The target was a DUF4911 domain-containing protein from a Nitrospinota bacterium, and the sequence used may be one domain of it. The binder was an antibody Fv, a paired heavy (H:) and light (L:) variable domain, with residues numbered sequentially along each chain. All structures here were modelled, and each effect was inferred by comparing a structure prediction model's interface scores, so nothing was measured.

Target sequence: MSLAHKPASTRAQRILLRCAPSVIADVHAIVEACDNVAVVRTLDPEQSVVEIIATPDTFADALGLAQSLERILGAEILHPRPGAASGN
Starting design: VH: EVKLVESGGGLVQPGGSLKLSCAASGITSDDTLDSWVRQTPEKRLEWVAYIIPSVDLTYYPDTVKGRFTISRDNAKNSLYLQMSSLRSEDTAMYYCARDWLYYESDTDMEVWGAGTTVTVSS VL: DIQMTQSPSSLSASLGGKVTITCKASQDISVFLAWYQHKPGKGPRLLIQYATDLAPDIPSRFTGSGSGRDYSFSISNLEPEDIAIYYCLQSETLPTFGGGTQLEIK

Predicted starting complex, target first:
């Protein structure tokens, strides 16, 4: 997977997502299946927070993916907050 | 530009308490990941706490969980580490650090203070 | 917790030379690996993040590579200001540092 092996730039953009512990692996699998969009890590397994990291060029696609995860897996986007997109 | 200055270090006996402060200057943002990191006398670095104020997330390793509390006062642009039940192995230089959840320019980068010394000794 | 095994613990090299430091993680950390420089009287300084990505204003003579569990960091064209302790840091989970490498210039 080319994006997973390419480092993000120093301008990396972060999306924080809370989800049920039972779907953390599904979040990882879905993000990793979307070539060249983002990389993902579990920021805190106890508080069930996942971090999706994208470049400025892929951020819109990564955010769209995170919004799909809200609908599909019941996840909650913690950052960026609704209405904070101007701060990108 | 943002600068971080730690204070509140000193000599304390085992079982004692100490509160470290980290004053930030420059531009304020709630979309940060703020941390305390320590360097032991053996020159090992340890991440001892972090906080993401915008999502009310805090985290601690088992070595300090229950004894240390990280907090942030956004109005004062200050970060704190409340330490209690101190042990000799908590002796270290303590650094605060700030990273951003998003960057506005290519020159933005995480910022570190120069540290404050905590010595736990009888 | 993920343990980082950093090697060597110390090394000595000549000005203008090249050194390489390695870190091995106890489990796969994808590319969530950073390299830091630390000098007395100053805070740690980020050099490389995401295994290979130079931090702002870091010269290209600093390089990083690796993935999975095995990571390398090199400094070429060594300068006197490179005398420091170097650390890797994984951040796939709770951040943990390697044991550090003291670099001396002879």
């Amino acid at each position: 997977m080319s994006l997973a092996h390419k480092p993000a730039s120093t301008r990396a953009q972060r999306i924080l997502l809370r989800c049920a512990p039972s779907v953390i692996a599904d979040v990882h699998a879905i993000v990793e299946a979307c070539d060249n969009v983002a990389v993902v890590r579990t920021l805190d397994p106890e508080q069930s927070v996942v971090e999706i990291i994208a470049t400025p060029d892929t951020f819109a696609d990564a955010l769209g993916l995170a919004q799909s995860l809200e609908r599909i897996l019941g996840a909650e986007i913690l950052h960026p907050r609704p209405g904070a997109a101007s701060g990108n | 530009e943002v600068k971080l200055v730690e204070s509140g270090g000193g000599l304390v006996q085992p079982g004692g308490s100490l509160k470290l402060s980290c004053a930030a200057s420059g531009i304020t943002s709630d979309d940060t990941l703020d941390s305390w990191v320590r360097q032991t006398p053996e020159k090992r670095l340890e991440w001892v706490a972090y906080i993401i104020p915008s999502v009310d997330l805090t985290y601690y390793p088992d070595t300090v969980k229950g004894r240390f509390t990280i907090s942030r006062d956004n109005a004062k642009n200050s970060l704190y580490l409340q330490m209690s039940s101190l042990r000799s192995e908590d002796t270290a230089m303590y650094y605060c650090a700030r990273d951003w959840l998003y960057y506005e320019s290519d020159t933005d980068m995480e910022v570190w203070g120069a540290g404050t010394t905590v010595t736990v000794s009888s | 917790d993920i343990q980082m095994t950093q090697s060597p613990s110390s090394l000595s090299a000549s000005l203008g030379g090249k050194v390489t430091i390695t870190c091995k993680a106890s489990q796969d950390i994808s590319v969530f690996l950073a390299w830091y420089q630390h000098k007395p009287g100053k805070g740690p300084r980020l050099l490389i993040q995401y295994a290979t990505d130079l931090a702002p204003d870091i010269p290209s003579r600093f390089t990083g590579s690796g993935s999975g569990r095995d990571y390398s960091f090199s400094i070429s064209n060594l300068e006197p200001e490179d005398i420091a302790i170097y650390y890797c840091l994984q951040s796939e989970t709770l951040p943990t540092f390697g044991g550090g490498t003291q670099l001396e210039i002879k």

In its modelled pose, the starting design laid both chains across the strand running from target Val39 to Asp44. The light chain covered one end: L:Phe32 packed on Val39, Val40, Arg41 and Ile53, while L:Ser91 hydrogen-bonded to Arg41. The heavy chain took the other end, with H:Leu57 against Asp44, Gln47 and Val49, and H:Ile52 and H:Val55 reaching Leu16. Two salt bridges framed the heavy-chain side, H:Asp99 to Arg14 and H:Lys65 to Glu46.

Flagging H:Leu101→Tyr, in CDR-H3: probably looser than the running best, here the starting design. Leu101 had paired backbone to backbone with target Arg14 and rested on His79. The tyrosine could not be placed with confidence, so the contacts offer no firm reason; its extra bulk may simply have fitted poorly.

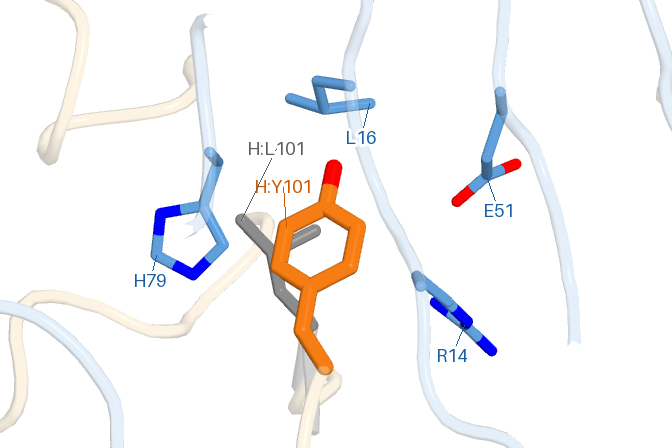
H:Leu101→Tyr near target Arg14, Leu16, Glu51 and His79, with the old side chain in gray, the new one in orange and the target's residues in blue. The close-ups each come from a single predicted structure, whose polar contacts are dashed; only those that persist from model to model count as bonds in the text.

If L:Ser91→Trp, in CDR-L3, is tested, it should come out far ahead of the running best. The serine had made two hydrogen bonds to target Arg41, one through its backbone and one through its side chain. Tryptophan kept the backbone bond and packed on Arg41 and Ile53. Nearby, L:Thr93 gained bonds to Arg41 and Thr42, although L:Tyr50 let go of Ala12 and Ile53. A likely reason is the much larger nonpolar surface that the indole offered to Ile53. This mutant became the running best.

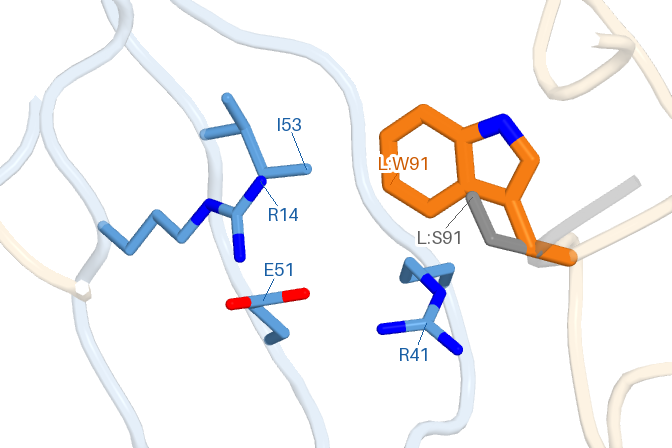
L:Ser91→Trp beside target Arg41 and Ile53, with Arg14 and Glu51 also drawn.

Tried H:Thr32→Tyr/H:Thr58→Ile/H:Tyr103→Pro/L:Trp91→Asp; binding to the target drops, per model. Position 32 had no steady contact before or after. At 58, the backbone hydrogen bond to target Gln47 was lost. Pro103 packed on Arg11, where the tyrosine had made only slight contact. Asp91 formed a salt bridge with Arg41 but gave up Ile53, and both L:Thr93 bonds went too. The new charge pairing probably did not repay those losses, though four changes at once leave the blame shared. The running best stood.

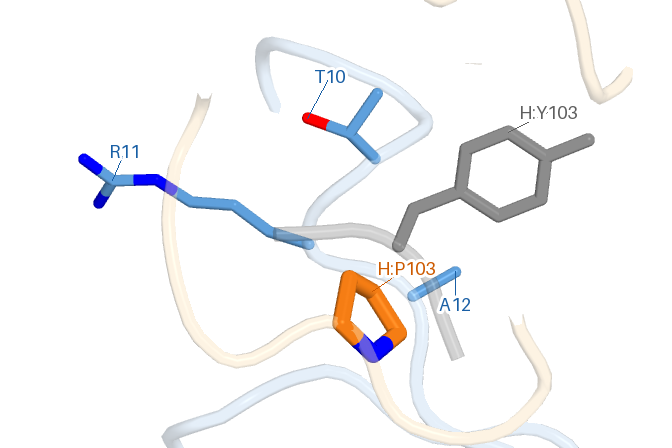
H:Tyr103→Pro near target Thr10, Arg11 and Ala12.

Note: L:Phe32→Leu, in CDR-L1, is expected to weaken the complex with the target severely. Phe32 had packed on target Val39, Val40, Arg41 and Ile53; leucine held only Val39 and Arg41. Hydrogen bonds from L:Glu92 and L:Thr93 to Thr42 disappeared as well. Leucine is greasy but smaller and not aromatic, so it probably left part of this nonpolar patch uncovered. Phenylalanine was retained.

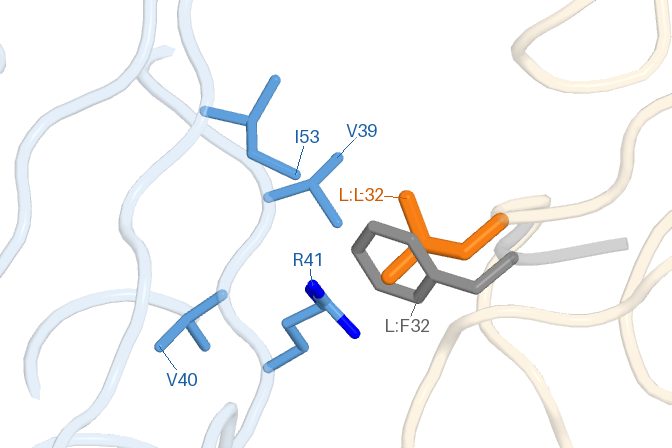
L:Phe32→Leu against target Val39, Val40, Arg41 and Ile53.

Taken together, H:Tyr102→Arg/H:Tyr103→Asp/L:Trp91→Thr appear to disfavor binding strongly. Arg102 merely brushed target Ala12 and Gln13, where the tyrosine had packed on Gln13, while Asp103 gained a backbone hydrogen bond to Gln13. Thr91 bonded to Arg41 through backbone and side chain but no longer packed on Ile53, and the neighbouring light-chain bonds to Arg41 and Thr42 were lost. The missing aromatic surface at 91 is a plausible cause, not an isolated one. None of the three was carried forward.

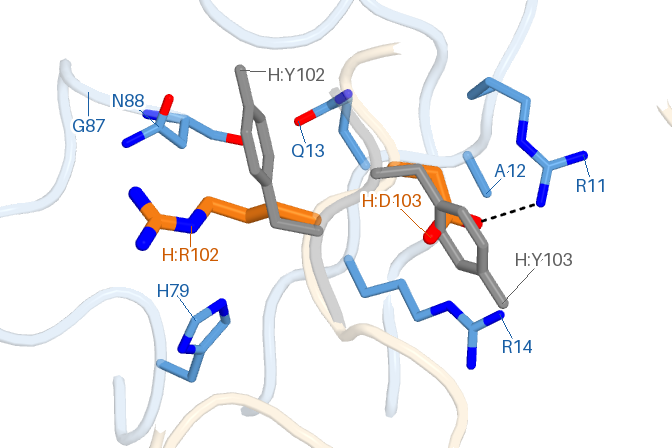
H:Tyr102→Arg and H:Tyr103→Asp near target Arg11, Ala12, Gln13 and Arg14, with His79, Gly87 and Asn88 also drawn.

Flagging H:Tyr103→Pro, this time alone: probably indistinguishable from the running best. Proline packed on target Arg11 and Ala12 and gained a backbone hydrogen bond to Gln13, while H:Asp106 bonded to Thr10. Against that, L:Glu92 lost its backbone pairing with Thr42 and L:Thr93 its backbone bond to Arg41. Gains and losses may have cancelled. The tyrosine stayed in the running best.

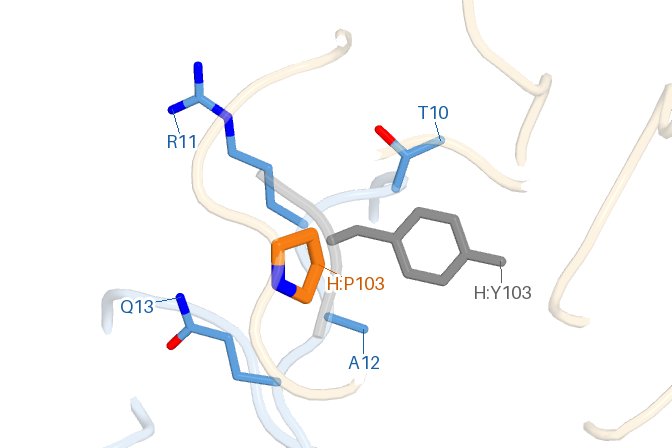
H:Tyr103→Pro beside target Thr10, Arg11, Ala12 and Gln13.

If L:Glu92→Tyr, in CDR-L3, is tested, it should come out level with the running best. Glu92 had contributed a backbone pairing with target Thr42; Tyr92 packed on Arg41 instead. H:Tyr50 exchanged a hydrogen bond to the backbone of Leu43 for packing on that residue. One kind of contact seems to have replaced another, and glutamate remained.

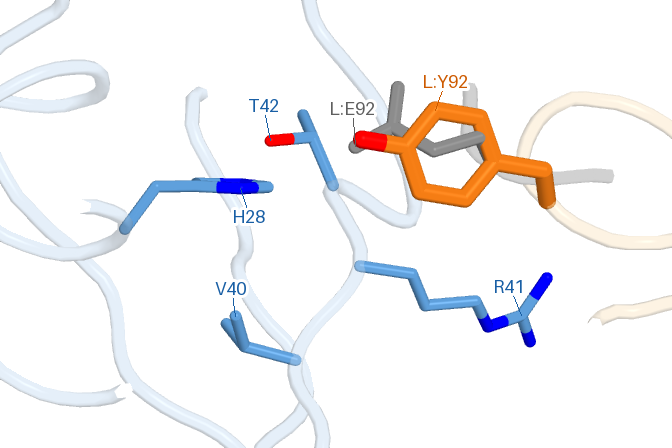
L:Glu92→Tyr near target Arg41 and Thr42, with His28 and Val40 also drawn.

Tried H:Leu57→Trp/L:Val31→Met/L:Pro56→Val; binding to the target drops, per model. In CDR-H2, Leu57 had packed on target Gln47 and Val49; Trp57 shifted to Leu43 and Asp44, with a hydrogen bond to Asp44. Met31 made no steady contact, while Val56 packed on Thr10. Three hydrogen bonds from other positions to the strand at 41–43 were lost, which may explain the result, but no single substitution can be blamed. The running best was unchanged.

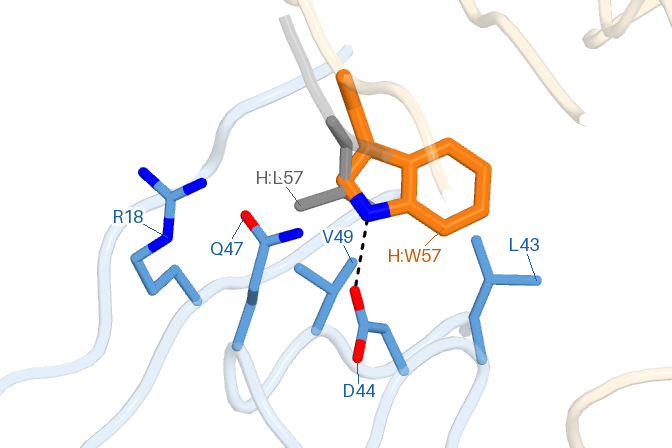
H:Leu57→Trp near target Leu43, Asp44, Gln47 and Val49, with Arg18 also drawn.

Note: H:Val55→Lys/H:Trp100→Asp/H:Leu101→Gln is expected to weaken the complex with the target. Val55 had packed on target Leu16 and Leu78; Lys55 kept Leu78 and made a salt bridge with Glu76. Asp100 lost even the slight touch on Arg14 that tryptophan had made, whereas Gln101 kept the backbone pairing with Arg14 and added a side-chain bond. The whole pose shifted, and H:Leu57 came away from Gln47 and Val49. Putting a charge where a nonpolar side chain had met Leu16 may have contributed. All three were dropped.

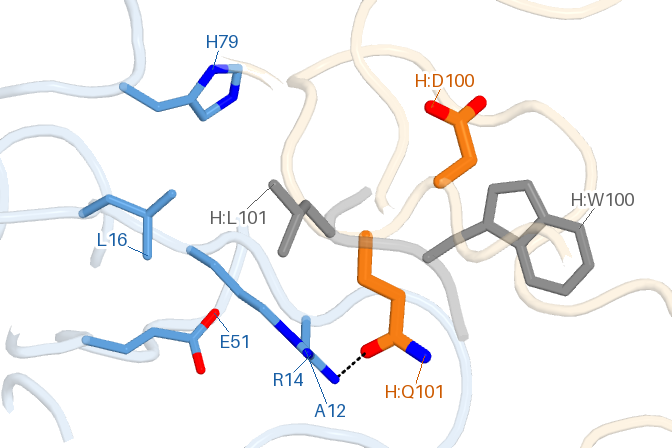
H:Trp100→Asp and H:Leu101→Gln near target Arg14, Leu16 and His79, with Ala12 and Glu51 also drawn.

Taken together, H:Leu33→Glu/H:Tyr103→Asp/L:Glu92→Asp appear to be binding-neutral. Glu33, in CDR-H1, gained a salt bridge with target Arg14, and Asp103 packed on Arg11; both pair opposite charges. Asp92, however, lost the backbone pairing with Thr42, and L:Thr93 its backbone bond to Arg41. The new contacts probably offset the old, and the running best stayed as it was.

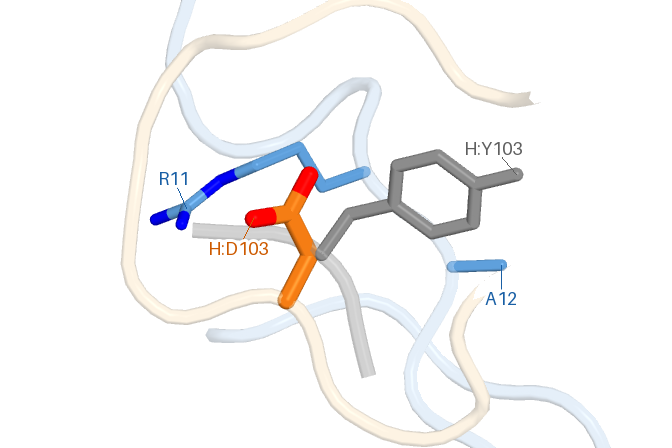
H:Tyr103→Asp beside target Arg11 and Ala12.

Flagging H:Leu57→Phe/H:Tyr102→Arg/L:Glu92→Ala: probably tighter than the running best. Phe57 kept target Gln47 and Val49 and added Leu43 and Asp44. Arg102 and Ala92 made only light contact, and several hydrogen bonds were lost, including both from L:Thr93. The wider aromatic contact at 57 is the clearest visible gain, but the three changes were never separated. All three joined Trp91 in the running best.

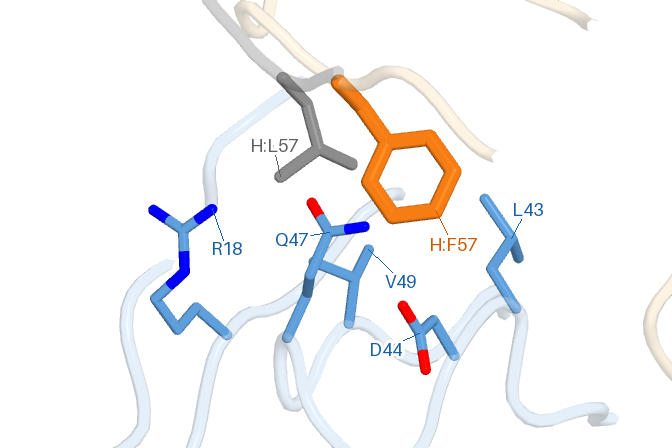
H:Leu57→Phe against target Leu43, Asp44, Gln47 and Val49, with Arg18 also drawn.

If H:Tyr50→Met/L:Ala51→Ile/L:Thr52→Gln/L:Pro56→His is tested, it should come out level with the running best. Tyr50 had barely reached target Leu43, and Met50 did not reach it steadily. Ile51 touched nothing, Gln52 grazed Lys6, and His56 loosened the proline's packing on Thr10. These positions lay at the margin of the interface, which probably explains the small effect. None was adopted.

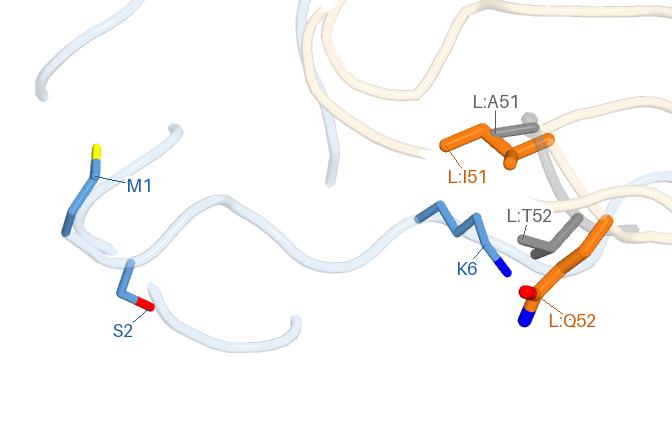
L:Ala51→Ile and L:Thr52→Gln near target Lys6, with Met1 and Ser2 also drawn.

Tried H:Arg102→Tyr/H:Tyr103→Phe/H:Asp108→Val/L:Pro56→Tyr; binding to the target drops sharply, per model. Before the change, the three heavy-chain residues had only skimmed the target between Thr10 and Gln13, and Pro56 had packed on Thr10. None of the new side chains was placed reliably, so the contacts cannot say which one did the harm. The running best kept its original four.

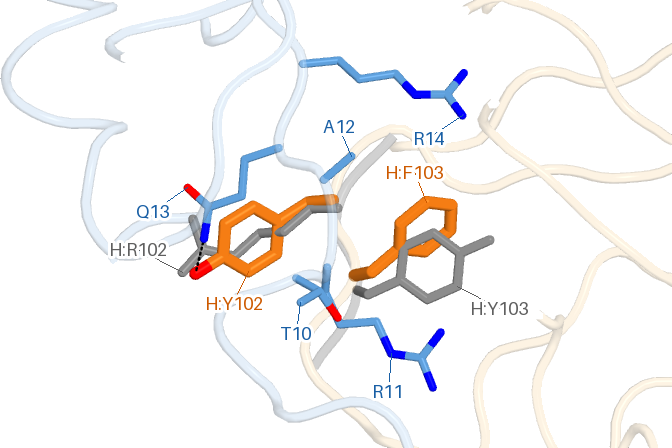
H:Arg102→Tyr and H:Tyr103→Phe near target Thr10, Arg11, Ala12, Gln13 and Arg14.

Note: H:Ser54→Val/H:Leu101→Ser/H:Tyr103→Asp/L:Leu94→Ala is expected to strengthen the complex with the target. Val54 traded a backbone hydrogen bond to target Arg81 for packing on His79. Ser101 gave up the backbone pairing with Arg14 and the packing on Leu16 and His79, but its side chain bonded to Arg14. Asp103 made no steady contact, Ala94 still grazed Leu43, and L:Thr93 regained its bond to the backbone of Thr42. The contacts do not settle which change mattered. All four were carried forward.

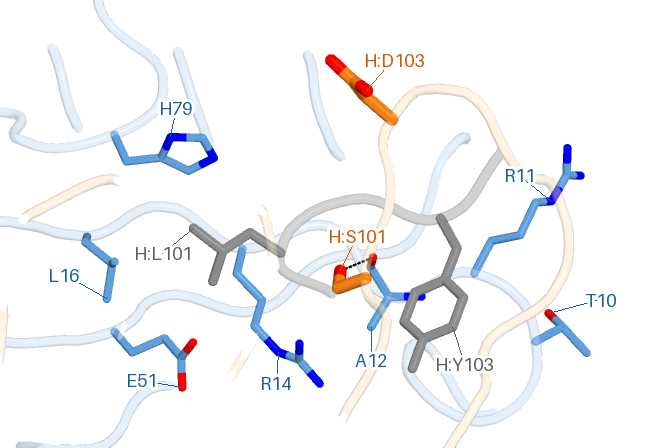
H:Leu101→Ser and H:Tyr103→Asp near target Arg11, Arg14, Leu16 and His79, with Thr10, Ala12 and Glu51 also drawn.

Taken together, L:Phe32→Asp/L:Gln49→Val/L:Ala92→Tyr/L:Thr93→His appear to disfavor binding strongly. Phe32 had covered target Val39, Val40, Arg41 and Ile53, and Thr93 had bonded to the backbone of Thr42; Gln49 had no steady contact. The new side chains had no dependable placement. A charged aspartate would probably sit badly among those nonpolar residues, but the other changes may share the blame. The running best held.

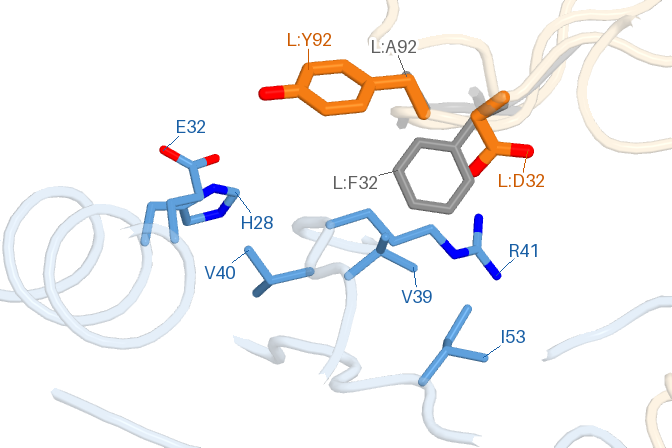
L:Phe32→Asp and L:Ala92→Tyr laid onto the earlier design's pose, near target Val39, Val40, Arg41 and Ile53, with His28 and Glu32 also drawn.

Flagging L:Pro95→Arg, in CDR-L3: probably looser than the running best. Pro95 had made no steady contact. The arginine came close to target Arg41, and repulsion between two positive charges is the likely reason. Proline was kept.

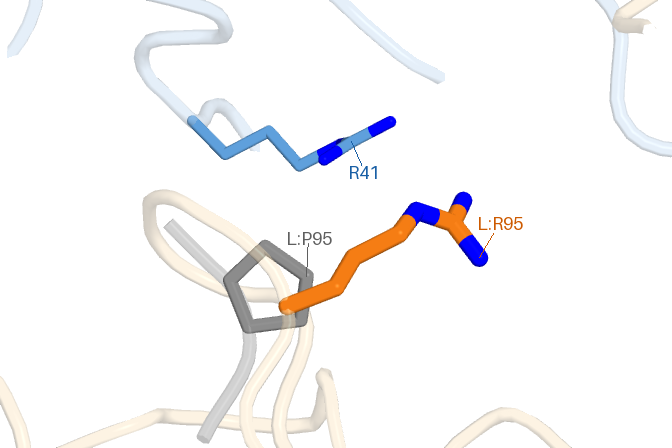
L:Pro95→Arg close to target Arg41.

If H:Phe57→Trp is tested, it should come out far behind the running best. Tryptophan kept target Asp44, Gln47 and Val49 but lost Leu43. The backbone bond from H:Thr58 to Gln47 and the side-chain bond from L:Thr93 to Thr42 also vanished. The larger ring system probably fitted less well here, so phenylalanine remained.

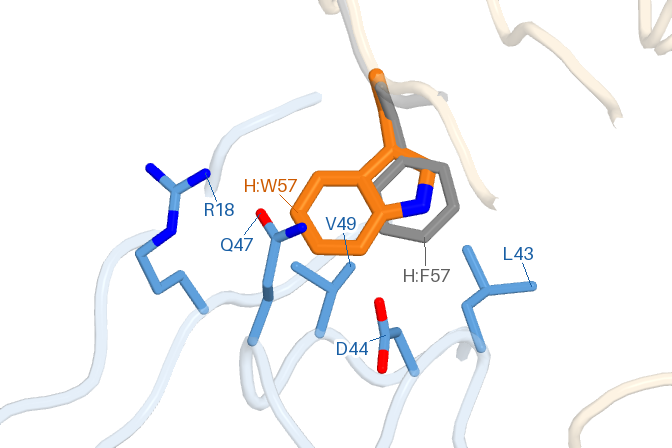
H:Phe57→Trp beside target Leu43, Asp44, Gln47 and Val49, with Arg18 also drawn.

Tried H:Asp31→Leu/L:Phe32→Tyr/L:Gln49→Phe; binding to the target drops sharply, per model. Asp31 had only brushed target His79, and Gln49 had touched nothing steadily, whereas Phe32 held its full nonpolar patch. No replacement was placed with confidence, so the contacts leave the cause open. A polar hydroxyl at 32 may have been unwelcome there. None of the three was kept.

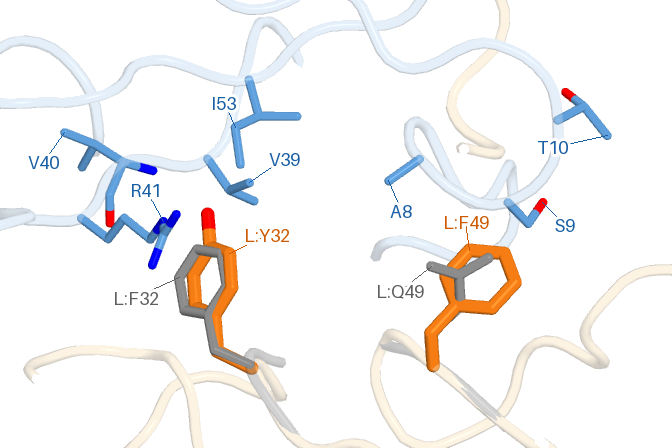
L:Phe32→Tyr and L:Gln49→Phe laid onto the earlier design's pose, near target Val39, Val40, Arg41 and Ile53, with Ala8, Ser9 and Thr10 also drawn.

The overall best was therefore the mutant carrying H:Ser54→Val/H:Leu57→Phe/H:Leu101→Ser/H:Tyr102→Arg/H:Tyr103→Asp and L:Ser91→Trp/L:Glu92→Ala/L:Leu94→Ala. It was predicted to bind far better than the starting design, with moderate confidence in its modelled interface.

Final design: VH: EVKLVESGGGLVQPGGSLKLSCAASGITSDDTLDSWVRQTPEKRLEWVAYIIPVVDFTYYPDTVKGRFTISRDNAKNSLYLQMSSLRSEDTAMYYCARDWSRDESDTDMEVWGAGTTVTVSS VL: DIQMTQSPSSLSASLGGKVTITCKASQDISVFLAWYQHKPGKGPRLLIQYATDLAPDIPSRFTGSGSGRDYSFSISNLEPEDIAIYYCLQWATAPTFGGGTQLEIK

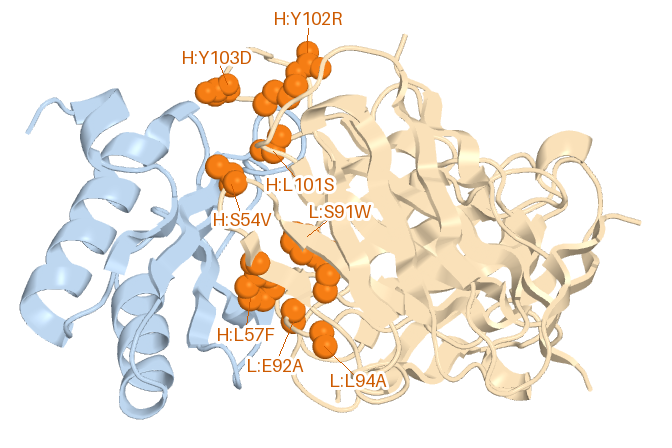
The whole final complex, with the target in pale blue, the binder in pale orange and the side chains that differ from the start as orange spheres.

For this target, the predictions favor aromatic side chains at three positions. L:91 wants tryptophan over Arg41 and Ile53: serine was clearly poorer on its own, and aspartate and threonine fared worse in combinations, even though each kept polar contact with Arg41. L:32 wants phenylalanine on Val39, Val40, Arg41 and Ile53; leucine alone was much worse, and the mutants containing aspartate or tyrosine were too. H:57 favors phenylalanine over Leu43, Asp44, Gln47 and Val49. Tryptophan there was much worse when tested alone, while the gain over leucine came in company.

Around that core, H:Val55 supplied nonpolar contact with Leu16 and Leu78, and lysine there appeared only in a weaker combination. H:Asp99 to Arg14 and H:Lys65 to Glu46 are salt bridges worth keeping, though neither position was varied. At H:101, tyrosine was unfavorable alone; serine sat in a better combination and glutamine in a worse one, so a small polar residue is a reasonable but unproven choice. H:103 tolerated proline without a predicted change, and aspartate there appeared in mutants of every outcome. The separate contributions of H:Val54, H:Arg102, L:Ala92 and L:Ala94 remain unknown.

The main things to avoid are added positive charge beside Arg41, as at L:95, and the loss of aromatic cover over Ile53 and the Val39–Arg41 strand.